# Fitting a minibinder to a Runella DUF1896 protein

The surface we want to cover is mostly helical, a patch of aromatic and aliphatic side chains bordered by acidic ones. It belongs to our target, a DUF1896 domain-containing protein from Runella.

Here is the target: MNSTDLDFFELYLTDFLQSDFPELLRKLSSSEIKTLLTVRASNATTAFENARREGLTVMAAQEVAIHSLVKGLDFSIYNFLHDTLEKEFKQIFETLTQQQRLVPILLSFCAPLNDFILQYEIDDTPTKQIRYSLIVNTLSQALAKVV

And here is our 94-residue starting minibinder: MELIFEFEDDDDEDAREFFRRVVRRVAEEFERHVPSVRRIRVRIGDEVIIIYVPSDDIEEGYFELDMLLLVIWRRFRRRYRGRFSGFPFRYRFR

Structure prediction before any mutation:
């Protein structure tokens, strides 16, 4: 196992978690984060090496490895909230961005809305539309408290 | 081995400036967290950005620069999502 490959996968996953799952990083201890990074990067390195052994190009093997690296982290509640605020509450979104309050506020919404948004992701289309409307209404009420 | 980004005159100047900032930040993070690439060299110009990684092995150089490209692209895409369907700047490995 190449230690350089492990370092690159750990860096990628660190950046990925900061971007797409910042609420997870806030929730986990330093020890839990280290374990998460080490275990997933080790699995990704193995996947890369196996793909190379099977004849895939470096770039194709990297794609396989990255898929293993982020397995189970397919849906970002944080980015869903970010996109929903930008789409449905554009004026407030821009104001909070200018005030540098957007990120803390989005993070505060992740835990309360976690299960509701996760259910939205797996709902069929008719239920999905109803649940989206409820999420928007809940956000409207929550935003009224912080503006 | 080099990863080279080339800008065209009609590229959005705000996007180019943000991209330069992303490249600088990502290179600094690689330098701090991946000891094998501490010798990366980044030249950021108006029309060209060059990222150089010394490597004894061509495939290892490819691996390192491609990982760097993927991190850069993901950060850039997050800021400009919906505006570009794919990576908007020309790049090549040399």
């Amino acid at each position: 196992m190449n230690s350089t490959d492990l370092d690159f996968f750990e860096l990628y996953l660190t950046d990925f978690l900061q971007s797409d799952f910042p609420e997870l990083l806030r929730k986990l201890s330093s020890s839990e984060i280290k374990t998460l990074l080490t275990v997933r990067a080790s699995n990704a390195t193995t996947a890369f090496e196996n793909a190379r052994r099977e004849g895939l190009t470096v770039m194709a093997a990297q794609e396989v490895a990255i898929h293993s690296l982020v397995k189970g982290l397919d849906f970002s509640i944080y980015n869903f909230l970010h996109d929903t605020l930008e789409k449905e509450f554009k004026q407030i979104f821009e104001t909070l961005t200018q005030q540098q309050r957007l990120v803390p506020i989005l993070l505060s919404f992740c835990a309360p809305l976690n299960d509701f948004i996760l259910q939205y992701e797996i709902d069929d289309t008719p239920t999905k539309q109803i649940r989206y409307s409820l999420i928007v209404n809940t956000l409207s009420q929550a935003l009224a408290k912080v503006v | 081995m080099e990863l080279i980004f080339e800008f065209e005159d009609d590229d959005d100047e705000d996007a180019r400036e943000f991209f330069r900032r992303v490249v600088r930040r990502v290179a600094e993070e690689f330098e701090r967290h991946v000891p094998s690439v501490r010798r990366i060299r980044v030249r950021i110009g108006d029309e060209v950005i060059i990222i150089y990684v010394p490597s004894d092995d061509i495939e290892e150089g490819y691996f390192e620069l491609d990982m760097l490209l993927l991190v850069i692209w993901r950060r850039f895409r997050r800021r400009y999502r919906g505006r570009f369907s794919g990576f908007p700047f020309r790049y090549r490995f040399r």

Every structure and outcome you will meet is computed from predictions of the interface, not measured. Each step mutates the baseline, our best binder so far.

## Step 1

We begin with Arg74 to Lys and Arg75 to Ile, and this variant loses a great deal of predicted affinity. Both arginines form salt bridges with target Asp15; now no reliable pose emerges. Lysine is shorter and isoleucine uncharged, so that pairing plausibly suffers.

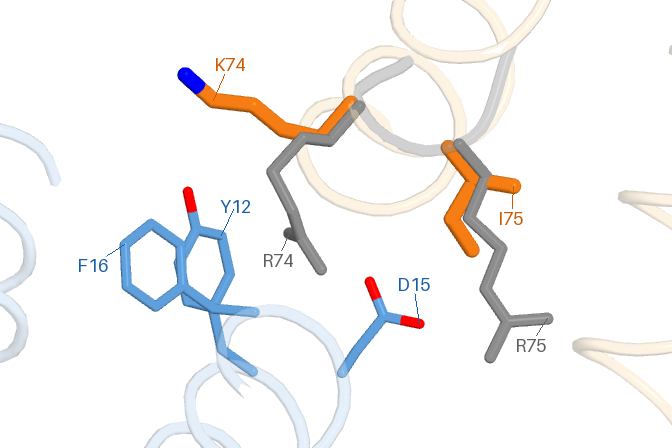
Arg74 to Lys and Arg75 to Ile, overlaid on the baseline pose, with old side chains gray, new ones orange, and target Tyr12, Asp15 and Phe16 blue. In every panel, a dashed line is a polar contact in that particular model; the text counts only contacts that most of the models share.

## Step 2

Glu59 to Gln with Arg74 to Phe is likely a major setback. We remove the charges that pair with target Arg52 and Asp15, respectively, and the binder's placement becomes uncertain. Either loss could be responsible.

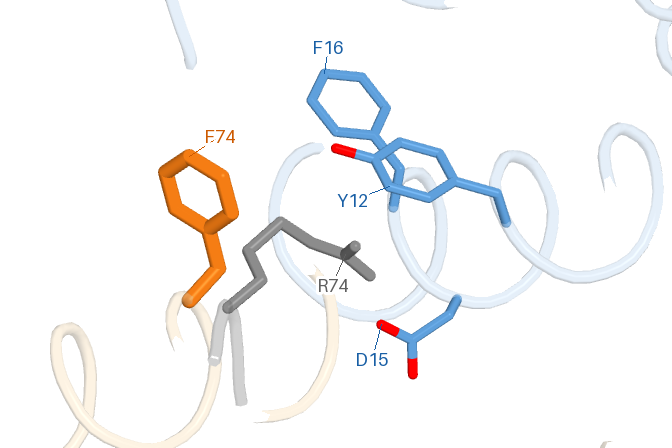
Arg74 to Phe on the baseline pose, beside target Tyr12, Asp15 and Phe16.

## Step 3

The binder bearing Asp66 to Ser is predicted to stick about as well as the baseline. Aspartate rests against target Met59 and Gln62; serine keeps the first contact and hydrogen-bonds to the glutamine. The trade looks even, and we keep aspartate.

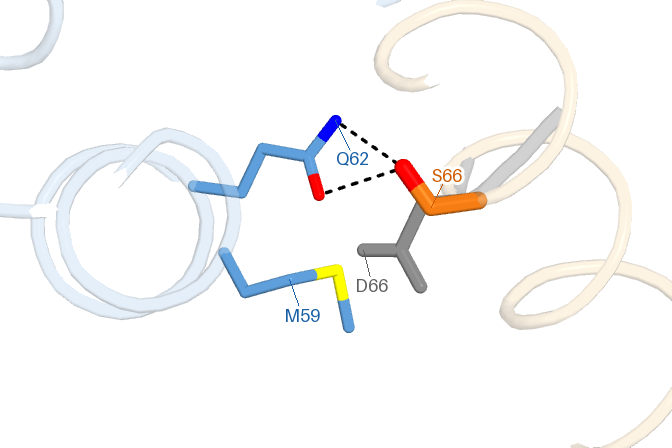
Asp66 to Ser, beside target Met59 and Gln62.

## Step 4

A quick pass on Ser36 to Tyr, Glu59 to Asp, Met67 to Tyr and Arg74 to Ile: together they seem to hurt predicted binding badly. Met67 nestles among target Phe8, Phe9, Tyr12 and Gln62, where a rigid ring may not fit, and Arg74's charge goes too. Without a dependable pose, these remain guesses.

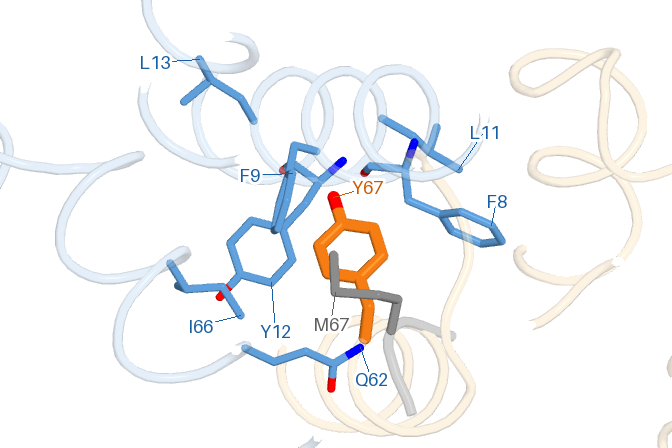
Met67 to Tyr on the baseline pose, among target Phe8, Phe9, Tyr12 and Gln62.

## Step 5

For Glu29 to Lys with Val34 to Leu, we compute tighter binding. Glu29 sits near a like charge, target Asp15; lysine forms a salt bridge there, touches target Leu11 and hydrogen-bonds to target Gln18. Leucine retains valine's contacts with target Asp7, Phe8 and Leu11. Turning repulsion into attraction is the tempting explanation, though the larger leucine may contribute. We carry both forward.

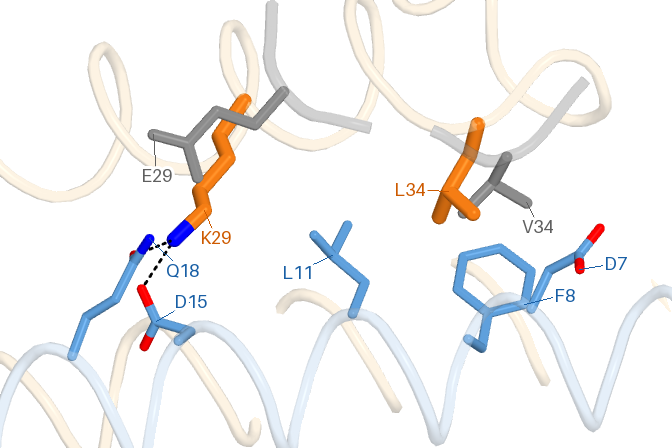
Glu29 to Lys and Val34 to Leu, with target Asp7, Phe8, Leu11, Asp15 and Gln18.

## Step 6

The variant with Ser55 to Val and Asp66 to Ser gains predicted affinity. Ser66 again hydrogen-bonds to target Gln62, while position 55 has no lasting target contact before or after. Since serine alone is neutral in step 3, the contacts leave this gain unexplained. Both mutations join the baseline.

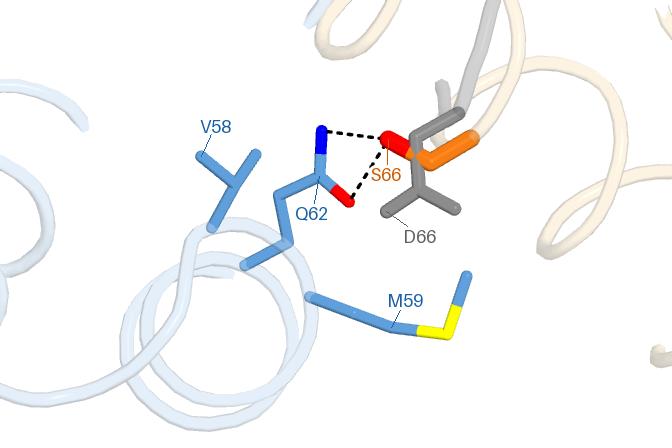
Asp66 to Ser, beside target Val58, Met59 and Gln62.

## Step 7

Val71 to Phe is likely an improvement. Valine reaches only target Tyr12, whereas the ring also reaches target Leu11, presumably burying more nonpolar surface. Here we can credit a single mutation, and we keep it.

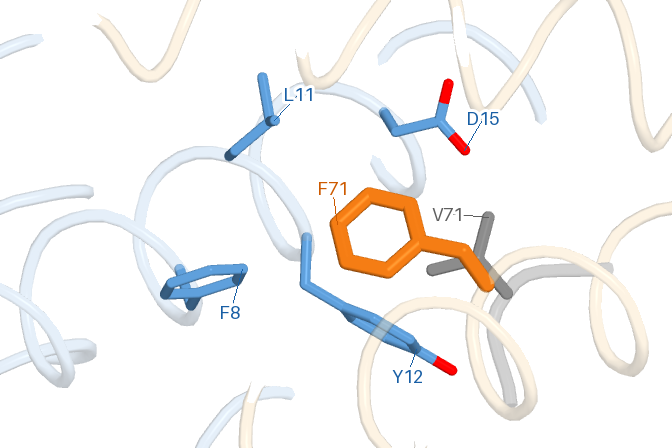
Val71 to Phe, with target Phe8, Leu11, Tyr12 and Asp15.

## Step 8

The binder bearing Phe30 to Gln is expected to stick far worse than the baseline. Phe30 lies against target Phe8 and Leu11, and without it no convincing pose appears. A polar amide probably makes a poor partner for those greasy residues.

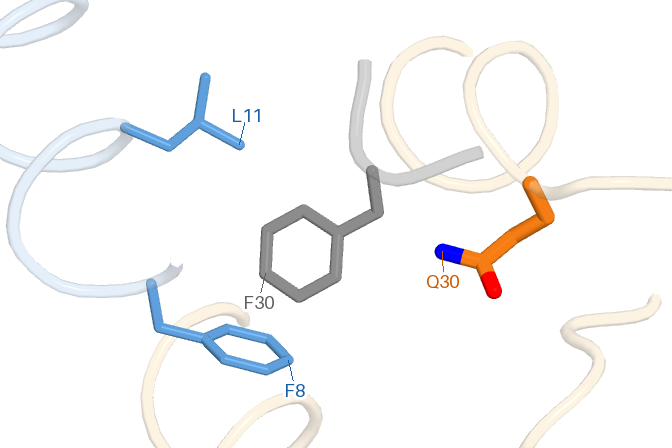
Phe30 to Gln on the baseline pose, facing target Phe8 and Leu11.

## Step 9

A quick look at Arg75 to Tyr with Phe87 to Arg: the pair seems to hurt modelled binding severely. Tyrosine replaces the salt bridge to target Asp15 with a hydrogen bond and packing. Position 87 makes no consistent target contact either way, so any harm there would presumably be indirect, perhaps through the binder's fold.

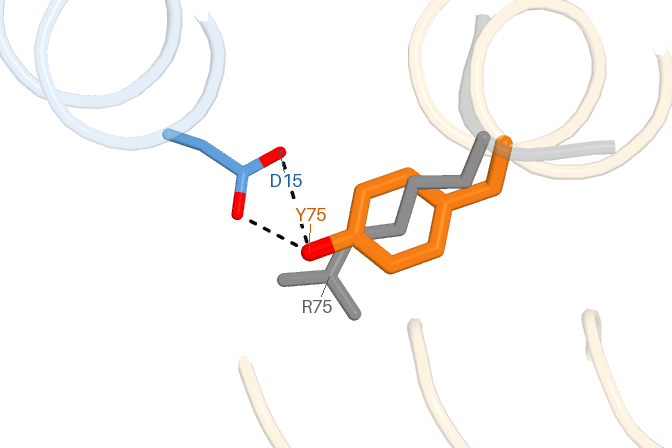
Arg75 to Tyr, beside target Asp15.

## Step 10

For His33 to Asn, Tyr62 to Glu, Glu64 to Ile and Arg75 to Tyr, computed binding is tighter. Their target partners remain Leu11, Val58, Phe8 and Asp15, respectively, with Tyr75 again exchanging a salt bridge for a hydrogen bond and packing. Isoleucine may suit target Phe8 better than a carboxylate does, but we cannot apportion credit. We keep all four, and tyrosine's tolerance here casts suspicion on Phe87 to Arg in step 9.

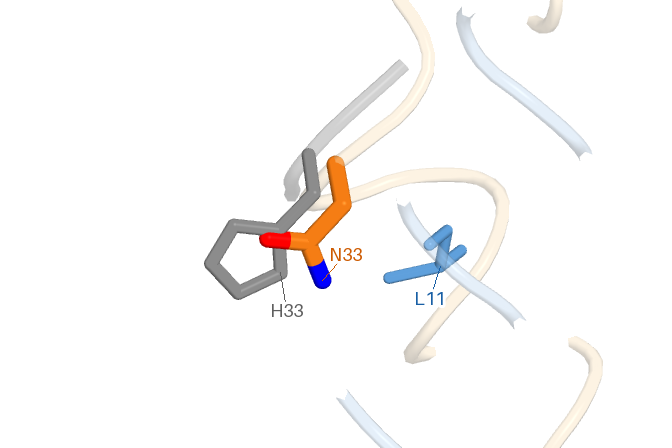
His33 to Asn, beside target Leu11.

## Step 11

The variant with Glu59 to Asp and Arg78 to Pro loses much of its predicted affinity. The shorter acid gives up its salt bridge to target Arg52. Proline abandons arginine's contacts with target Asn79, His82 and Asp83, and may also distort the binder's second helix.

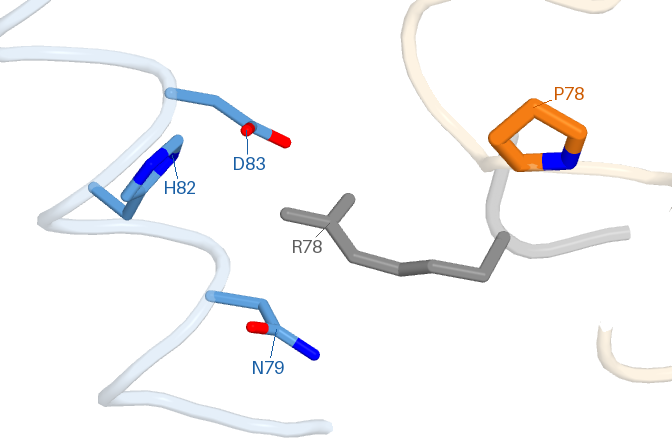
Arg78 to Pro, with target Asn79, His82 and Asp83.

## Step 12

Val37 to Ile with Glu60 to Trp is likely a large setback. Position 37 stays against target Phe8, and position 60, previously just grazing target Met1, joins it. Binder Ser66 loses its hydrogen bond to target Gln62. Crowding is possible, but the contacts offer no clear explanation.

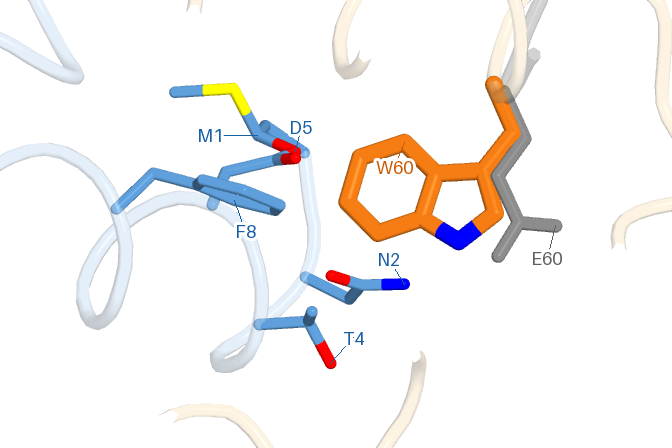
Glu60 to Trp, near target Met1, Asp5 and Phe8.

## Step 13

The binder bearing Glu62 to Tyr, Met67 to Thr, Leu70 to Gln and Tyr75 to His is predicted to stick far worse than the baseline. Positions 62 and 75 keep their partners. Thr67, however, loses target Phe9 and Tyr12, while Gln70 loses target Met59, Gln62 and Glu63. New hydrogen bonds apparently cannot repay that packing.

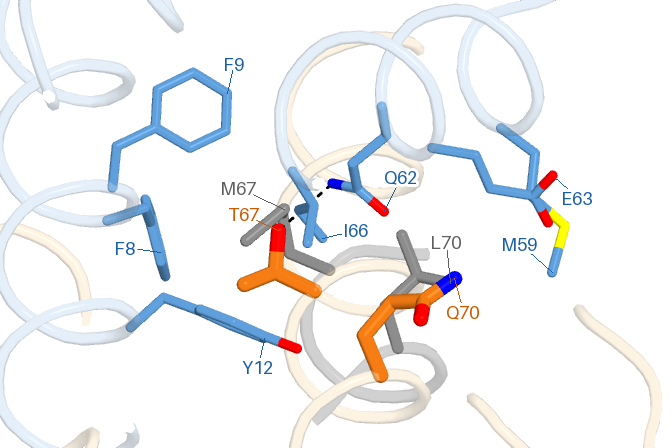
Met67 to Thr and Leu70 to Gln, among target Phe8, Phe9, Tyr12, Met59, Gln62 and Ile66.

## Step 14

A quick pass on Glu60 to Ser with Arg81 to Tyr: predicted binding seems unchanged. Position 60 still only brushes target Met1. Tyr81 replaces two salt bridges with packing against target Asp83 and a hydrogen bond to target Glu86, perhaps a fair exchange. The baseline stands.

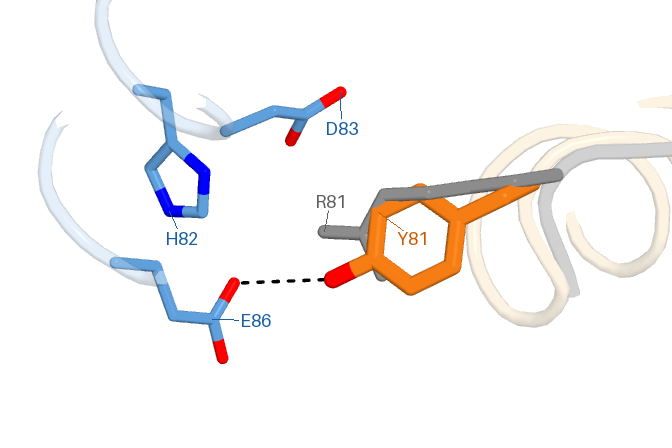
Arg81 to Tyr, beside target His82, Asp83 and Glu86.

## Step 15

For Val37 to Ile, Met67 to Gln, Phe71 to Ser and Tyr75 to Phe, we compute much weaker binding. Ile37 still meets target Phe8, but Gln67 loses target Phe9 and Tyr12, and little Ser71 scarcely reaches the surface. Phe75, lacking the hydroxyl, lets go of target Asp15. These losses probably add up.

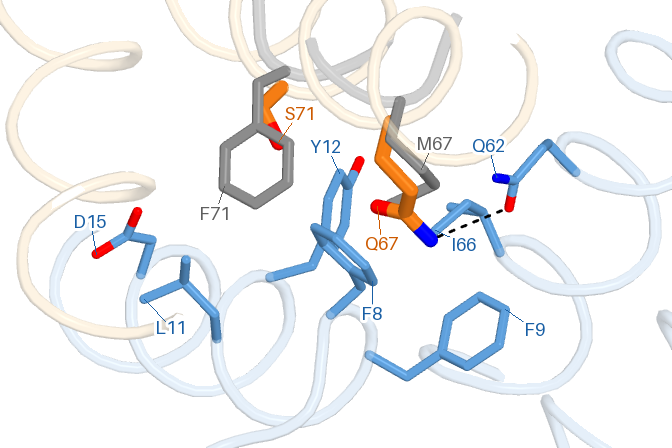
Met67 to Gln and Phe71 to Ser, with target Phe8, Phe9, Leu11, Tyr12 and Gln62.

## Step 16

The variant with Pro35 to His, Phe63 to Ile, Leu70 to Ile and Arg81 to His loses predicted affinity. Ile63 forfeits the ring's contacts with target Asp5, Phe8, Phe9 and Gln62, suggesting an underfilled pocket. But Ile70 also loses target Glu63, and His81 both salt bridges, so blame may be shared. Position 35 stays peripheral.

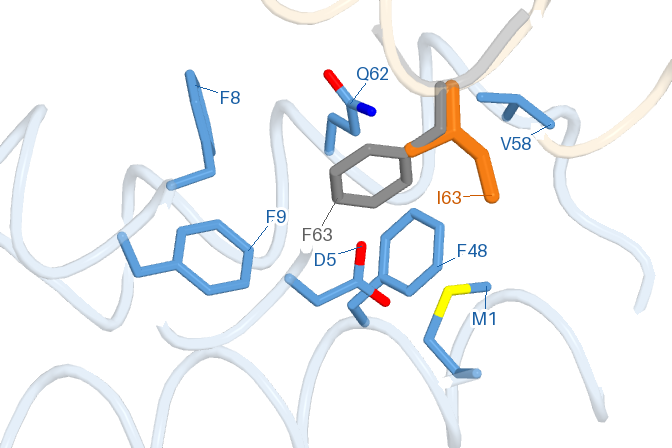
Phe63 to Ile, among target Phe8, Phe9, Phe48, Val58 and Gln62.

## Step 17

Combining Phe30 to Trp, Glu62 to Ile, Ser66 to Gln and Arg78 to Tyr is likely a serious setback. Trp30 keeps its partners, and Ile62 and Gln66 add contacts around target Met59, although binder Leu69 and Leu70 lose theirs with it. Tyr78 drops the hydrogen bond to target His82 and the salt bridge to target Asp83. New contacts, it seems, can displace useful ones.

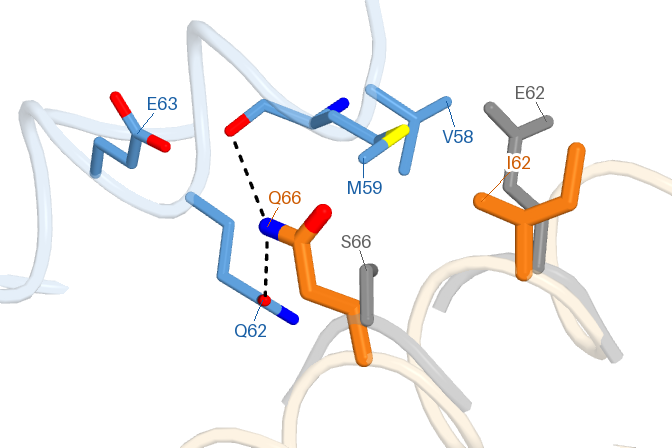
Ser66 to Gln and Glu62 to Ile, beside target Val58, Met59, Gln62 and Glu63.

## Step 18

The binder bearing Phe63 to Ile and Ser66 to Gln is expected to stick far worse than the baseline. Of the ring's many partners, Ile63 retains only target Val58, and Gln66 lacks serine's hydrogen bond to target Gln62. Again we suspect an underfilled pocket, though neither mutation is tested alone.

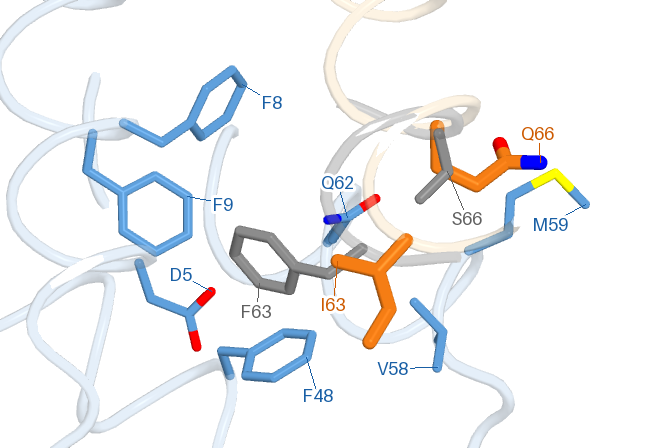
Phe63 to Ile and Ser66 to Gln, with target Phe8, Phe9, Phe48, Val58, Met59 and Gln62.

## What this target wants

Our best design comes from step 10, with far better predicted binding than the start. It carries Lys29, Asn33, Leu34, Val55, Glu62, Ile64, Ser66, Phe71 and Tyr75.

Here is its sequence: MELIFEFEDDDDEDAREFFRRVVRRVAEKFERNLPSVRRIRVRIGDEVIIIYVPVDDIEEGEFILSMLLLFIWRYFRRRYRGRFSGFPFRYRFR

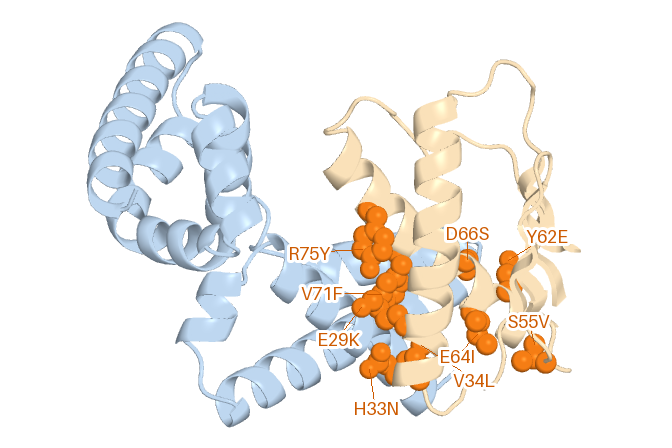
The final complex, with the target pale blue, the binder pale orange and side chains changed from the start as orange spheres.

The predictions favor a hydrophobic center. Binder Phe30, Phe63, Met67 and Phe71 cover target Phe8, Phe9, Leu11 and Tyr12, while binder Leu70 covers target Met59 and Ile66. Single mutations support the rings at 30 and 71; the rest we infer from combinations.

Around that center, they favor complementary charge: binder Lys29 and Arg74 facing target Asp15, binder Arg78 facing target Asp83, and binder Glu59 facing target Arg52. A hydrogen-bonding tyrosine appears acceptable at binder positions 75 and 81.

In the binder, they discourage polar replacements in the center and, more tentatively, a smaller residue at 63, extra bulk at 60 or 66, proline at 78 and arginine at 87.